User: What is the target, and where does the binder sit on it?

Advisor: The target is a PTS EIIB type-3 domain-containing protein from Melissococcus plutonius, or possibly one domain of it. The site combines helical surface and neighbouring loops, with a mix of aromatic, polar and charged side chains.

User: The target sequence is: MTTIYIYPKANVGLRGVAIGLDHKGLSLQKFSTTLKNKLENYIHSSCRKDIYVDVCDGSQSPEELLEKEEALVLISPYLKKEVKEKLPQIVLLTEDEFFSVSLDRIYRLIDNL

The starting design, a 71-residue minibinder, is: SEMARLLRELVQYAGTPEGEATFERLKELIRQASPEEKAAYRRMMYAVMRENMQNDIVGDHLHDLIQIANQ

A model of the two together, with the target as the first chain:
Amino acid sequence: MTTIYIYPKANVGLRGVAIGLDHKGLSLQKFSTTLKNKLENYIHSSCRKDIYVDVCDGSQSPEELLEKEEALVLISPYLKKEVKEKLPQIVLLTEDEFFSVSLDRIYRLIDNL
Amino acid sequence: SEMARLLRELVQYAGTPEGEATFERLKELIRQASPEEKAAYRRMMYAVMRENMQNDIVGDHLHDLIQIANQ
Repeated sequence: MTTIYIYPKANVGLRGVAIGLDHKGLSLQKFSTTLKNKLENYIHSSCRKDIYVDVCDGSQSPEELLEKEEALVLISPYLKKEVKEKLPQIVLLTEDEFFSVSLDRIYRLIDNL
Repeated sequence: SEMARLLRELVQYAGTPEGEATFERLKELIRQASPEEKAAYRRMMYAVMRENMQNDIVGDHLHDLIQIANQ
């Protein structure tokens, strides 16, 4: 069982610029939900029953998530300066990937889980 | 370019009737765009997003525009 975490913001330990957090008309949830839905559709169409997708609330660091369970962490391009460690399970998204324009690289990563 | 001008107006007039009219014009422009133009427009919209992350009206509009450019 593997969990794919979409990591759009950091509430603890990361001090990046918040992207429309908690504001009434702009929500990181819209972007994250679109990405989550596309990844779930790919996983379903690939008949993978052992992979789940979840959107992080930012309360745990990427490293803490990886200690907790087998995971792949997809980090917002706007948190680039907050990524401290180079681990293969911590993947910095491009803007095209974050906005769900082109996901081929992410699909290949999922295939190899 | 017309896209760059309209994006500046979207930001400048956010929350006004003029801003809503600009949003409608942007949707029309993107729907008519070629795949190559849509790619260029997405890059321009990413730049506006980076500069206006605190403006929820702009961000909400950009979400919709980026999705139209992705069609």

How do the two meet, and how are edits judged?

Advisor: The binder's helices 3 and 4 face a surface that includes target H23 to L28, K30, F31, Y78, E95, D96, F99 and V101. Each round edits the parent, meaning the best design so far, and is compared with it. All structures and binding effects come from computer predictions, not measurements.

User: Round 1 makes D56→Q in the binder's helix 4. What happens?

Advisor: Predicted binding is about the same. The aspartate lies against target H23, G25 and L26, while the longer, neutral glutamine keeps only L26. The salt bridge from binder D60 to target K30 also goes. The starting design seems to depend little on these contacts, and it remains the parent.

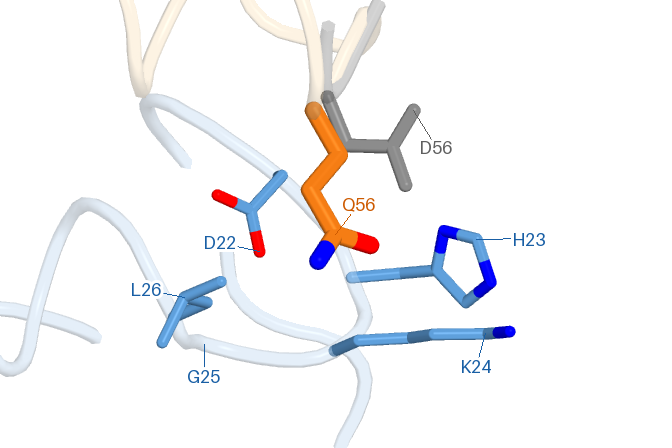
D56→Q beside target D22, H23, K24, G25 and L26, with the old side chain gray, the new one orange and the target's residues blue. The close-ups each come from a single predicted structure, whose polar contacts are dashed; a bond that most other predictions lack is treated as absent in the text.

User: What about M49→A, in helix 3?

Advisor: The design is predicted to bind about as tightly as the parent, so the edit is not kept. Methionine rests against target F31, whereas the small alanine only grazes target Y78 and F99. Binder M53 now meets target F31 and F99, which may make up for the missing bulk. Binder D56 also comes near the like-charged target D22.

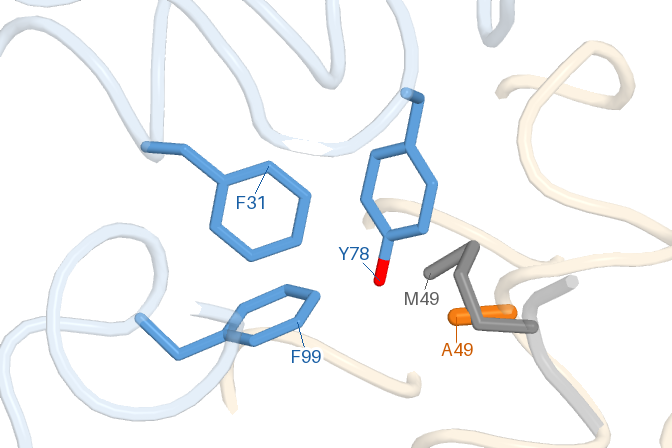
M49→A with target F31, Y78 and F99.

User: And Y46→H, on the same helix?

Advisor: This variant is predicted to bind far more weakly. Tyrosine lies against target E95, D96 and F99 and hydrogen-bonds to D96. With histidine, the binder has no reliable placement, so there are no new contacts to read. A smaller, more polar ring presumably cannot supply the same combination of surface and reach.

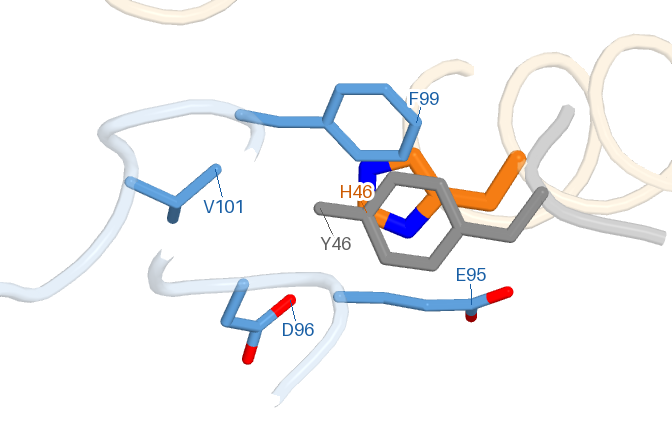
Y46→H with target E95, D96, F99 and V101.

User: Round 4 tries Y46→D. How does that fare?

Advisor: It is predicted to bind more weakly, and the modelled placement is again uncertain. Aspartate gives up the ring that meets target F99 and would bring a negative charge toward target E95 and D96. Repulsion could contribute, but the histidine result suggests that losing tyrosine is costly in itself.

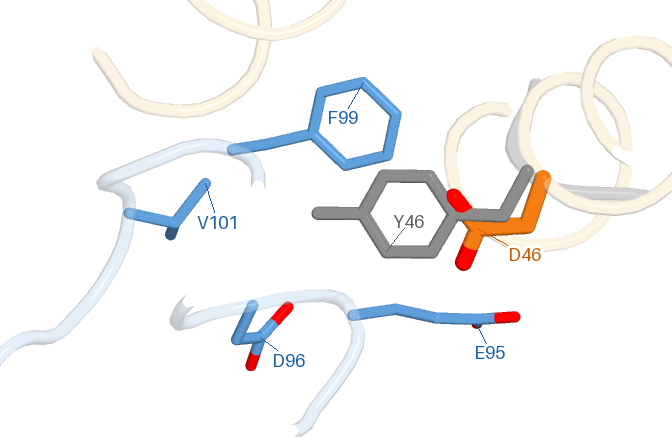
Y46→D with target E95, D96, F99 and V101.

User: What does E18→R do in helix 2?

Advisor: Predicted binding is essentially unchanged. Neither glutamate nor arginine makes a lasting contact with the target, which probably explains why reversing the charge matters so little. The parent stays.

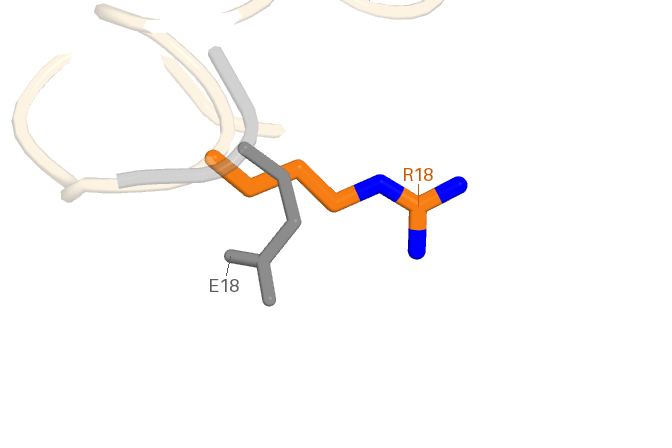
E18→R, with no target residue close enough to be drawn.

User: How about Y46→K?

Advisor: The binder is predicted to bind more weakly, and the edit is dropped. A positive charge might seem suited to target E95 and D96, but no dependable arrangement emerges to replace the tyrosine's contacts. With both charges faring poorly, the likelier need is for tyrosine's broad ring and its hydroxyl.

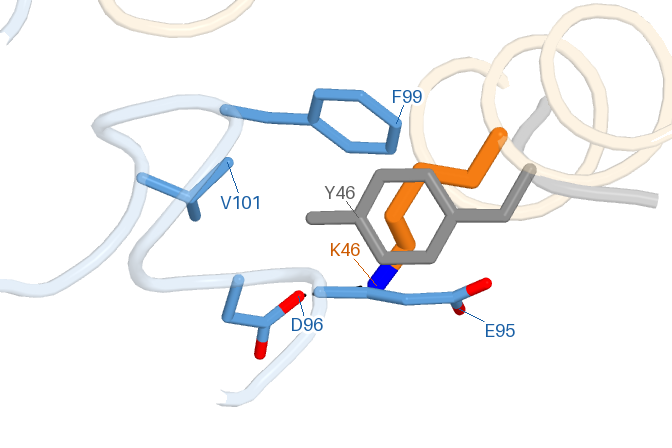
Y46→K with target E95, D96, F99 and V101.

User: Round 7 is M49→Y. What is the result?

Advisor: The design is predicted to bind far more tightly and becomes the parent. Where methionine meets only target F31, tyrosine reaches F31, Y78, F98 and F99. A large, flat ring plausibly fills this aromatic patch better than a flexible chain does. Binder D56 also gains hydrogen bonds to the backbone of target L26 and S27 and to the S27 side chain, so the benefit may extend beyond the ring.

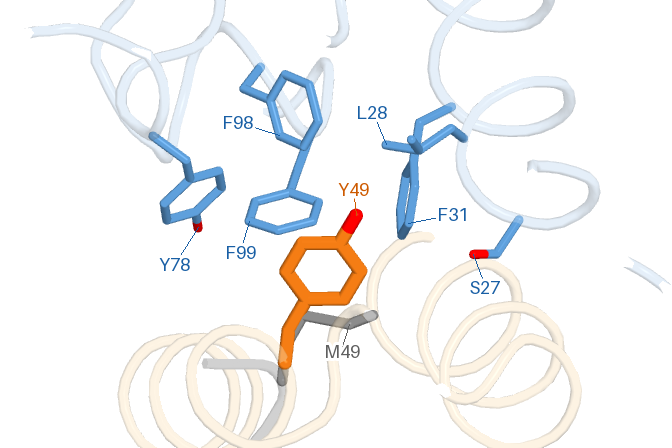
M49→Y with target S27, L28, F31, Y78, F98 and F99.

User: From there, what does Y49→L do?

Advisor: It is predicted to bind much more weakly than the parent. Leucine keeps target F31 and F99 but misses Y78 and F98, and binder D56 loses its hydrogen bonds to target S27. Being hydrophobic is apparently not enough to span this patch.

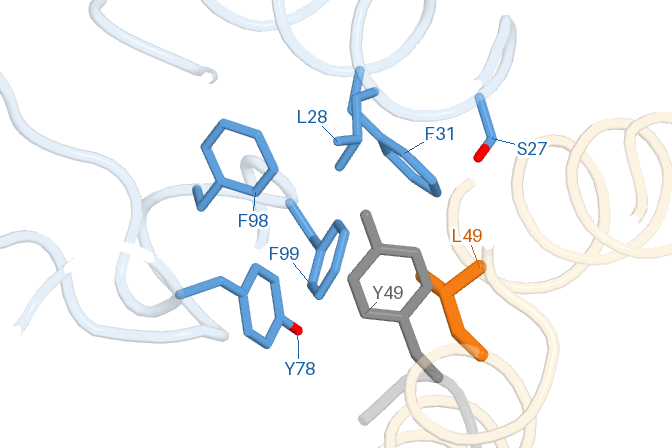
Y49→L with target S27, L28, F31, Y78, F98 and F99.

User: What about R50→I, in helix 3?

Advisor: Weaker binding is predicted, so arginine stays. Isoleucine still touches target Y78 but cannot form arginine's salt bridge with target E95. Binder Y49 trades target Y78 and F98 for S27 and the backbone of L28, and binder Y46 no longer rests against target D96. The lost charge pair is a likely cause, though this rearrangement may share in it.

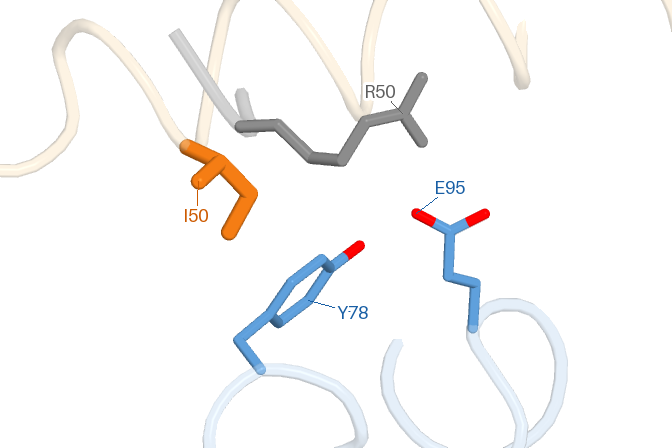
R50→I with target Y78 and E95.

User: Round 10 makes M53→F in the loop after helix 3. How does it compare?

Advisor: It is predicted to bind about as well as the parent and is not carried forward. Phenylalanine keeps methionine's contact with target Y78 and adds L28. Binder Y49 gains target S27 and L28 but leaves F98, while binder Y46 and D56 ease away from target D96 and L26, respectively. The gains and losses appear to cancel.

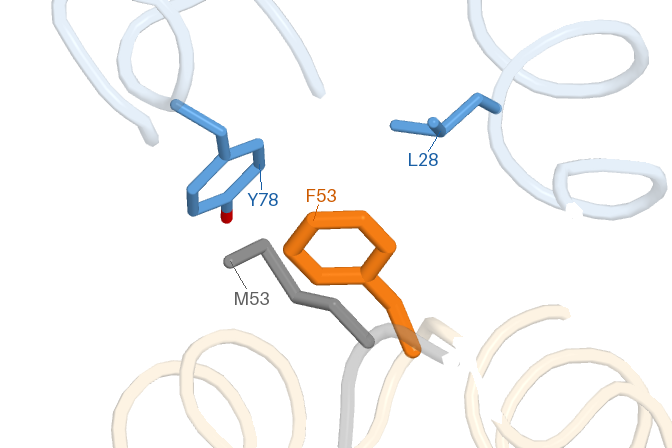
M53→F with target L28 and Y78.

User: What does Y46→K do now that the parent carries Y49?

Advisor: The lysine variant is predicted to bind far more weakly. Tyrosine's contacts with target E95, D96 and F99 again give way to an uncertain placement. Binder Y49 does not seem able to cover for Y46, even though both touch target F99.

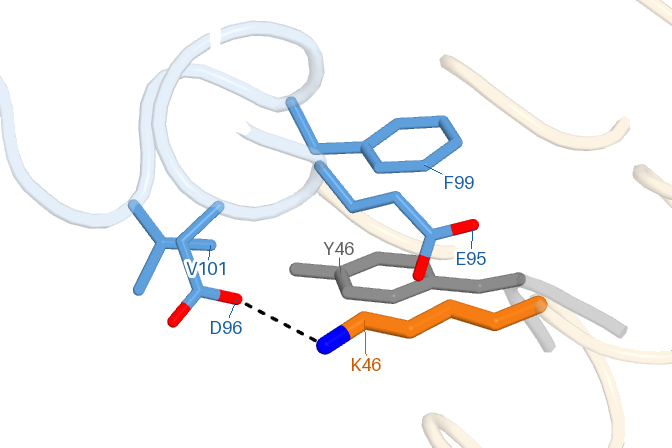
Y46→K with target E95, D96, F99 and V101.

User: And Y49→T?

Advisor: Here the design is predicted to bind much more weakly. Like leucine, threonine touches target F31 and F99 without reaching Y78 or F98. Binder Y46 loses some contact with target D96, and binder D56 loses its bond to the side chain of target S27. A hydroxyl on a short side chain appears to be no substitute for the ring.

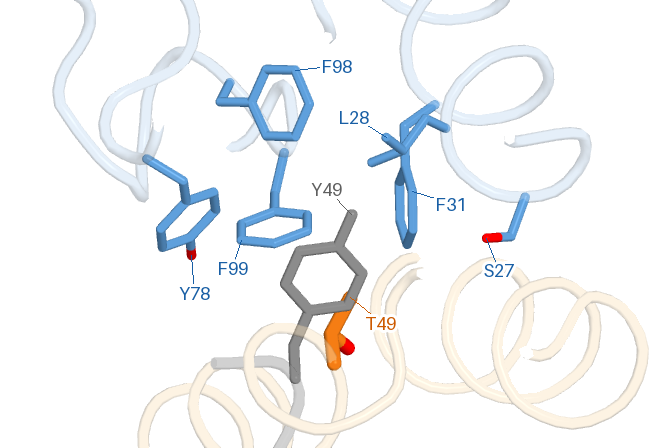
Y49→T with target S27, L28, F31, Y78, F98 and F99.

User: Round 13 tries N70→Y, near the end of helix 4. What follows?

Advisor: The edit gives a design predicted to bind more weakly, and it is set aside. Both side chains lie against target V101, so the ring finds no new partner. Meanwhile binder R42 leaves V101, binder Y46 loosens against target D96, and binder D56 loses its bond to the backbone of target L26. The extra bulk may nudge the binder out of position.

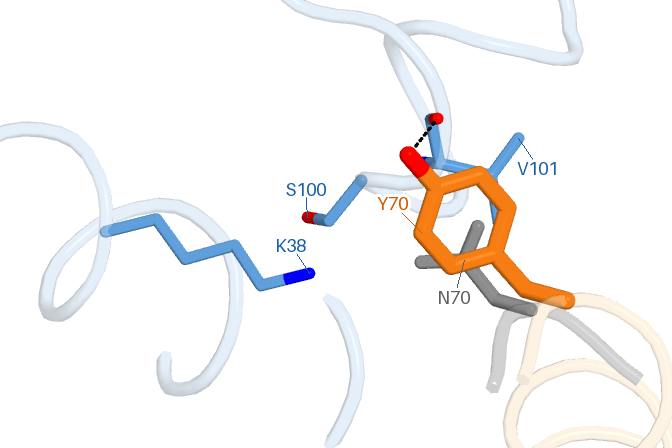
N70→Y with target K38, S100 and V101.

User: What happens with Y49→E?

Advisor: Predicted binding is far weaker, so Y49 stays. Glutamate retains only target F99, and binder D56 again loses its bond to the side chain of target S27. A charge is probably unwelcome among these rings, but since leucine and threonine also fare badly, the missing aromatic surface is the likelier shared cause.

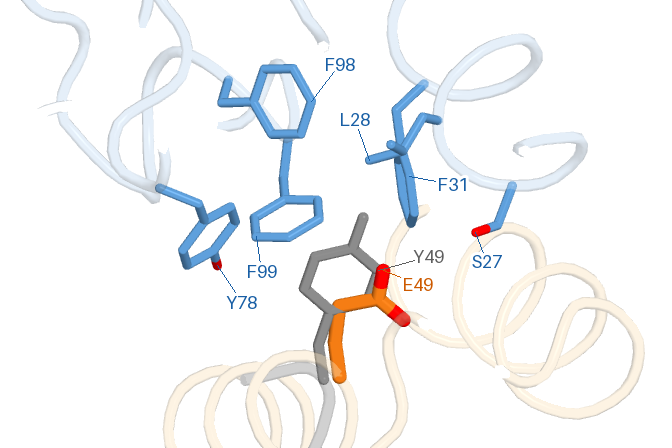
Y49→E with target S27, L28, F31, Y78, F98 and F99.

User: How does G59→A fare in helix 4?

Advisor: There is no clear change in predicted binding, and the parent stands. Glycine brushes target S27 and F31, and alanine only S27. Binder D56 loses contact with target L26 and its bond to the backbone of S27. Alanine generally suits a helix better than glycine, but that yields no evident advantage here.

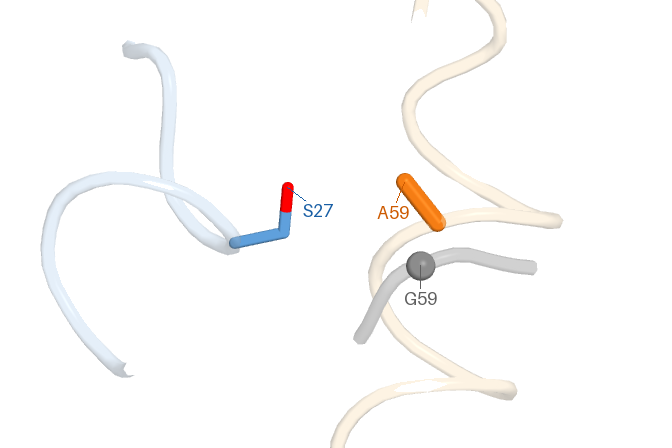
G59→A with target S27.

User: Round 16 is H63→Y, also in helix 4. What is the outcome?

Advisor: This design is predicted to bind more tightly, making it the new parent. Histidine lies against target K30 and F31 and hydrogen-bonds to T34. Tyrosine keeps all of that, extends to target S27 and F99, and adds a hydrogen bond to the backbone of K30. The larger ring seems to cover more surface while still satisfying its polar neighbours.

Other contacts shift too. Binder Y49 leaves target F31 to touch and hydrogen-bond with S27, binder D56 gives up its bonds to S27, and binder R50 settles against target E95.

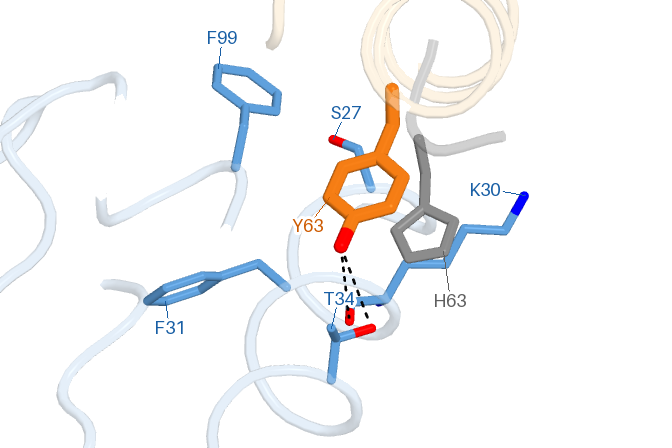
H63→Y with target S27, K30, F31, T34 and F99.

User: What about its neighbour, D64→Q?

Advisor: The variant is predicted to bind more weakly and is not kept. Aspartate forms a salt bridge with target K30, while neutral glutamine has no stable partner there. The bridge from binder R43 to target D96 also disappears, and binder Y49 and R50 lose some contact with target F98 and E95, respectively. Binder Y49 and I66 pick up target F31, but that apparently does not offset the losses.

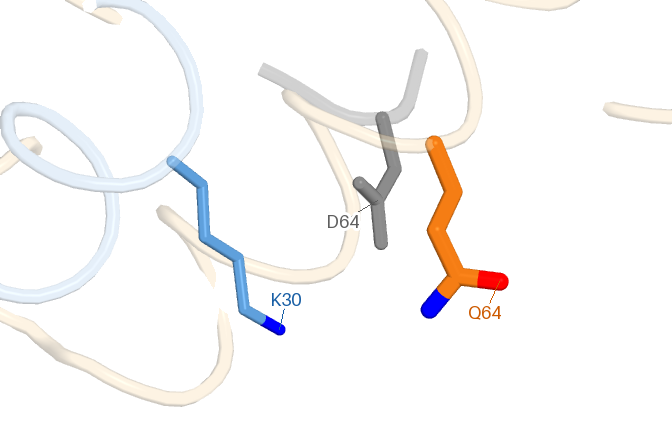
D64→Q with target K30.

User: Which design comes out best overall?

Advisor: The one carrying M49→Y + H63→Y. It is predicted to bind far more tightly than the starting design, and its modelled interface is confident.

Its sequence is: SEMARLLRELVQYAGTPEGEATFERLKELIRQASPEEKAAYRRMMYAVYRENMQNDIVGDHLYDLIQIANQ

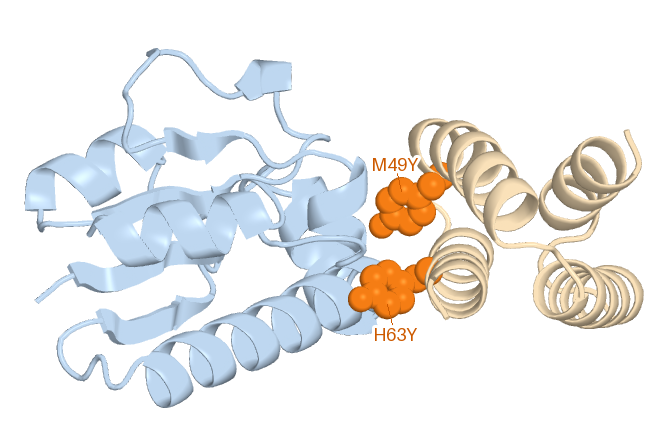
The whole final complex, with the target pale blue, the binder pale orange and the side chains that differ from the start as orange spheres.

User: So what does this target want from a binder?

Advisor: The predictions favor tyrosines at binder positions 46, 49 and 63, gathered around target F99. Y46 also hydrogen-bonds to target D96, Y49 reaches target Y78, F98 and S27, and Y63 covers target F31 while bonding to T34 and the backbone of K30. Each pairs a broad ring with a polar contact.

Around that core, they favor complementary charges: binder R50 against target E95, and binder D64 against target K30. Binder R43 and D60 add salt bridges to target D96 and K30, respectively, though neither is edited directly. At position 70, the modest, polar asparagine is preferred to tyrosine, and in the final model it bonds to the backbone of target F99.

Binder positions 18, 53, 56 and 59 tolerate the substitutions tried, without gain. The changes to avoid are histidine or a charged residue at 46, a smaller non-aromatic side chain at 49, loss of the charge at 50 or 64, and a bulky ring at 70. Added size appears to help predicted binding where it reaches more of the target's aromatic patch.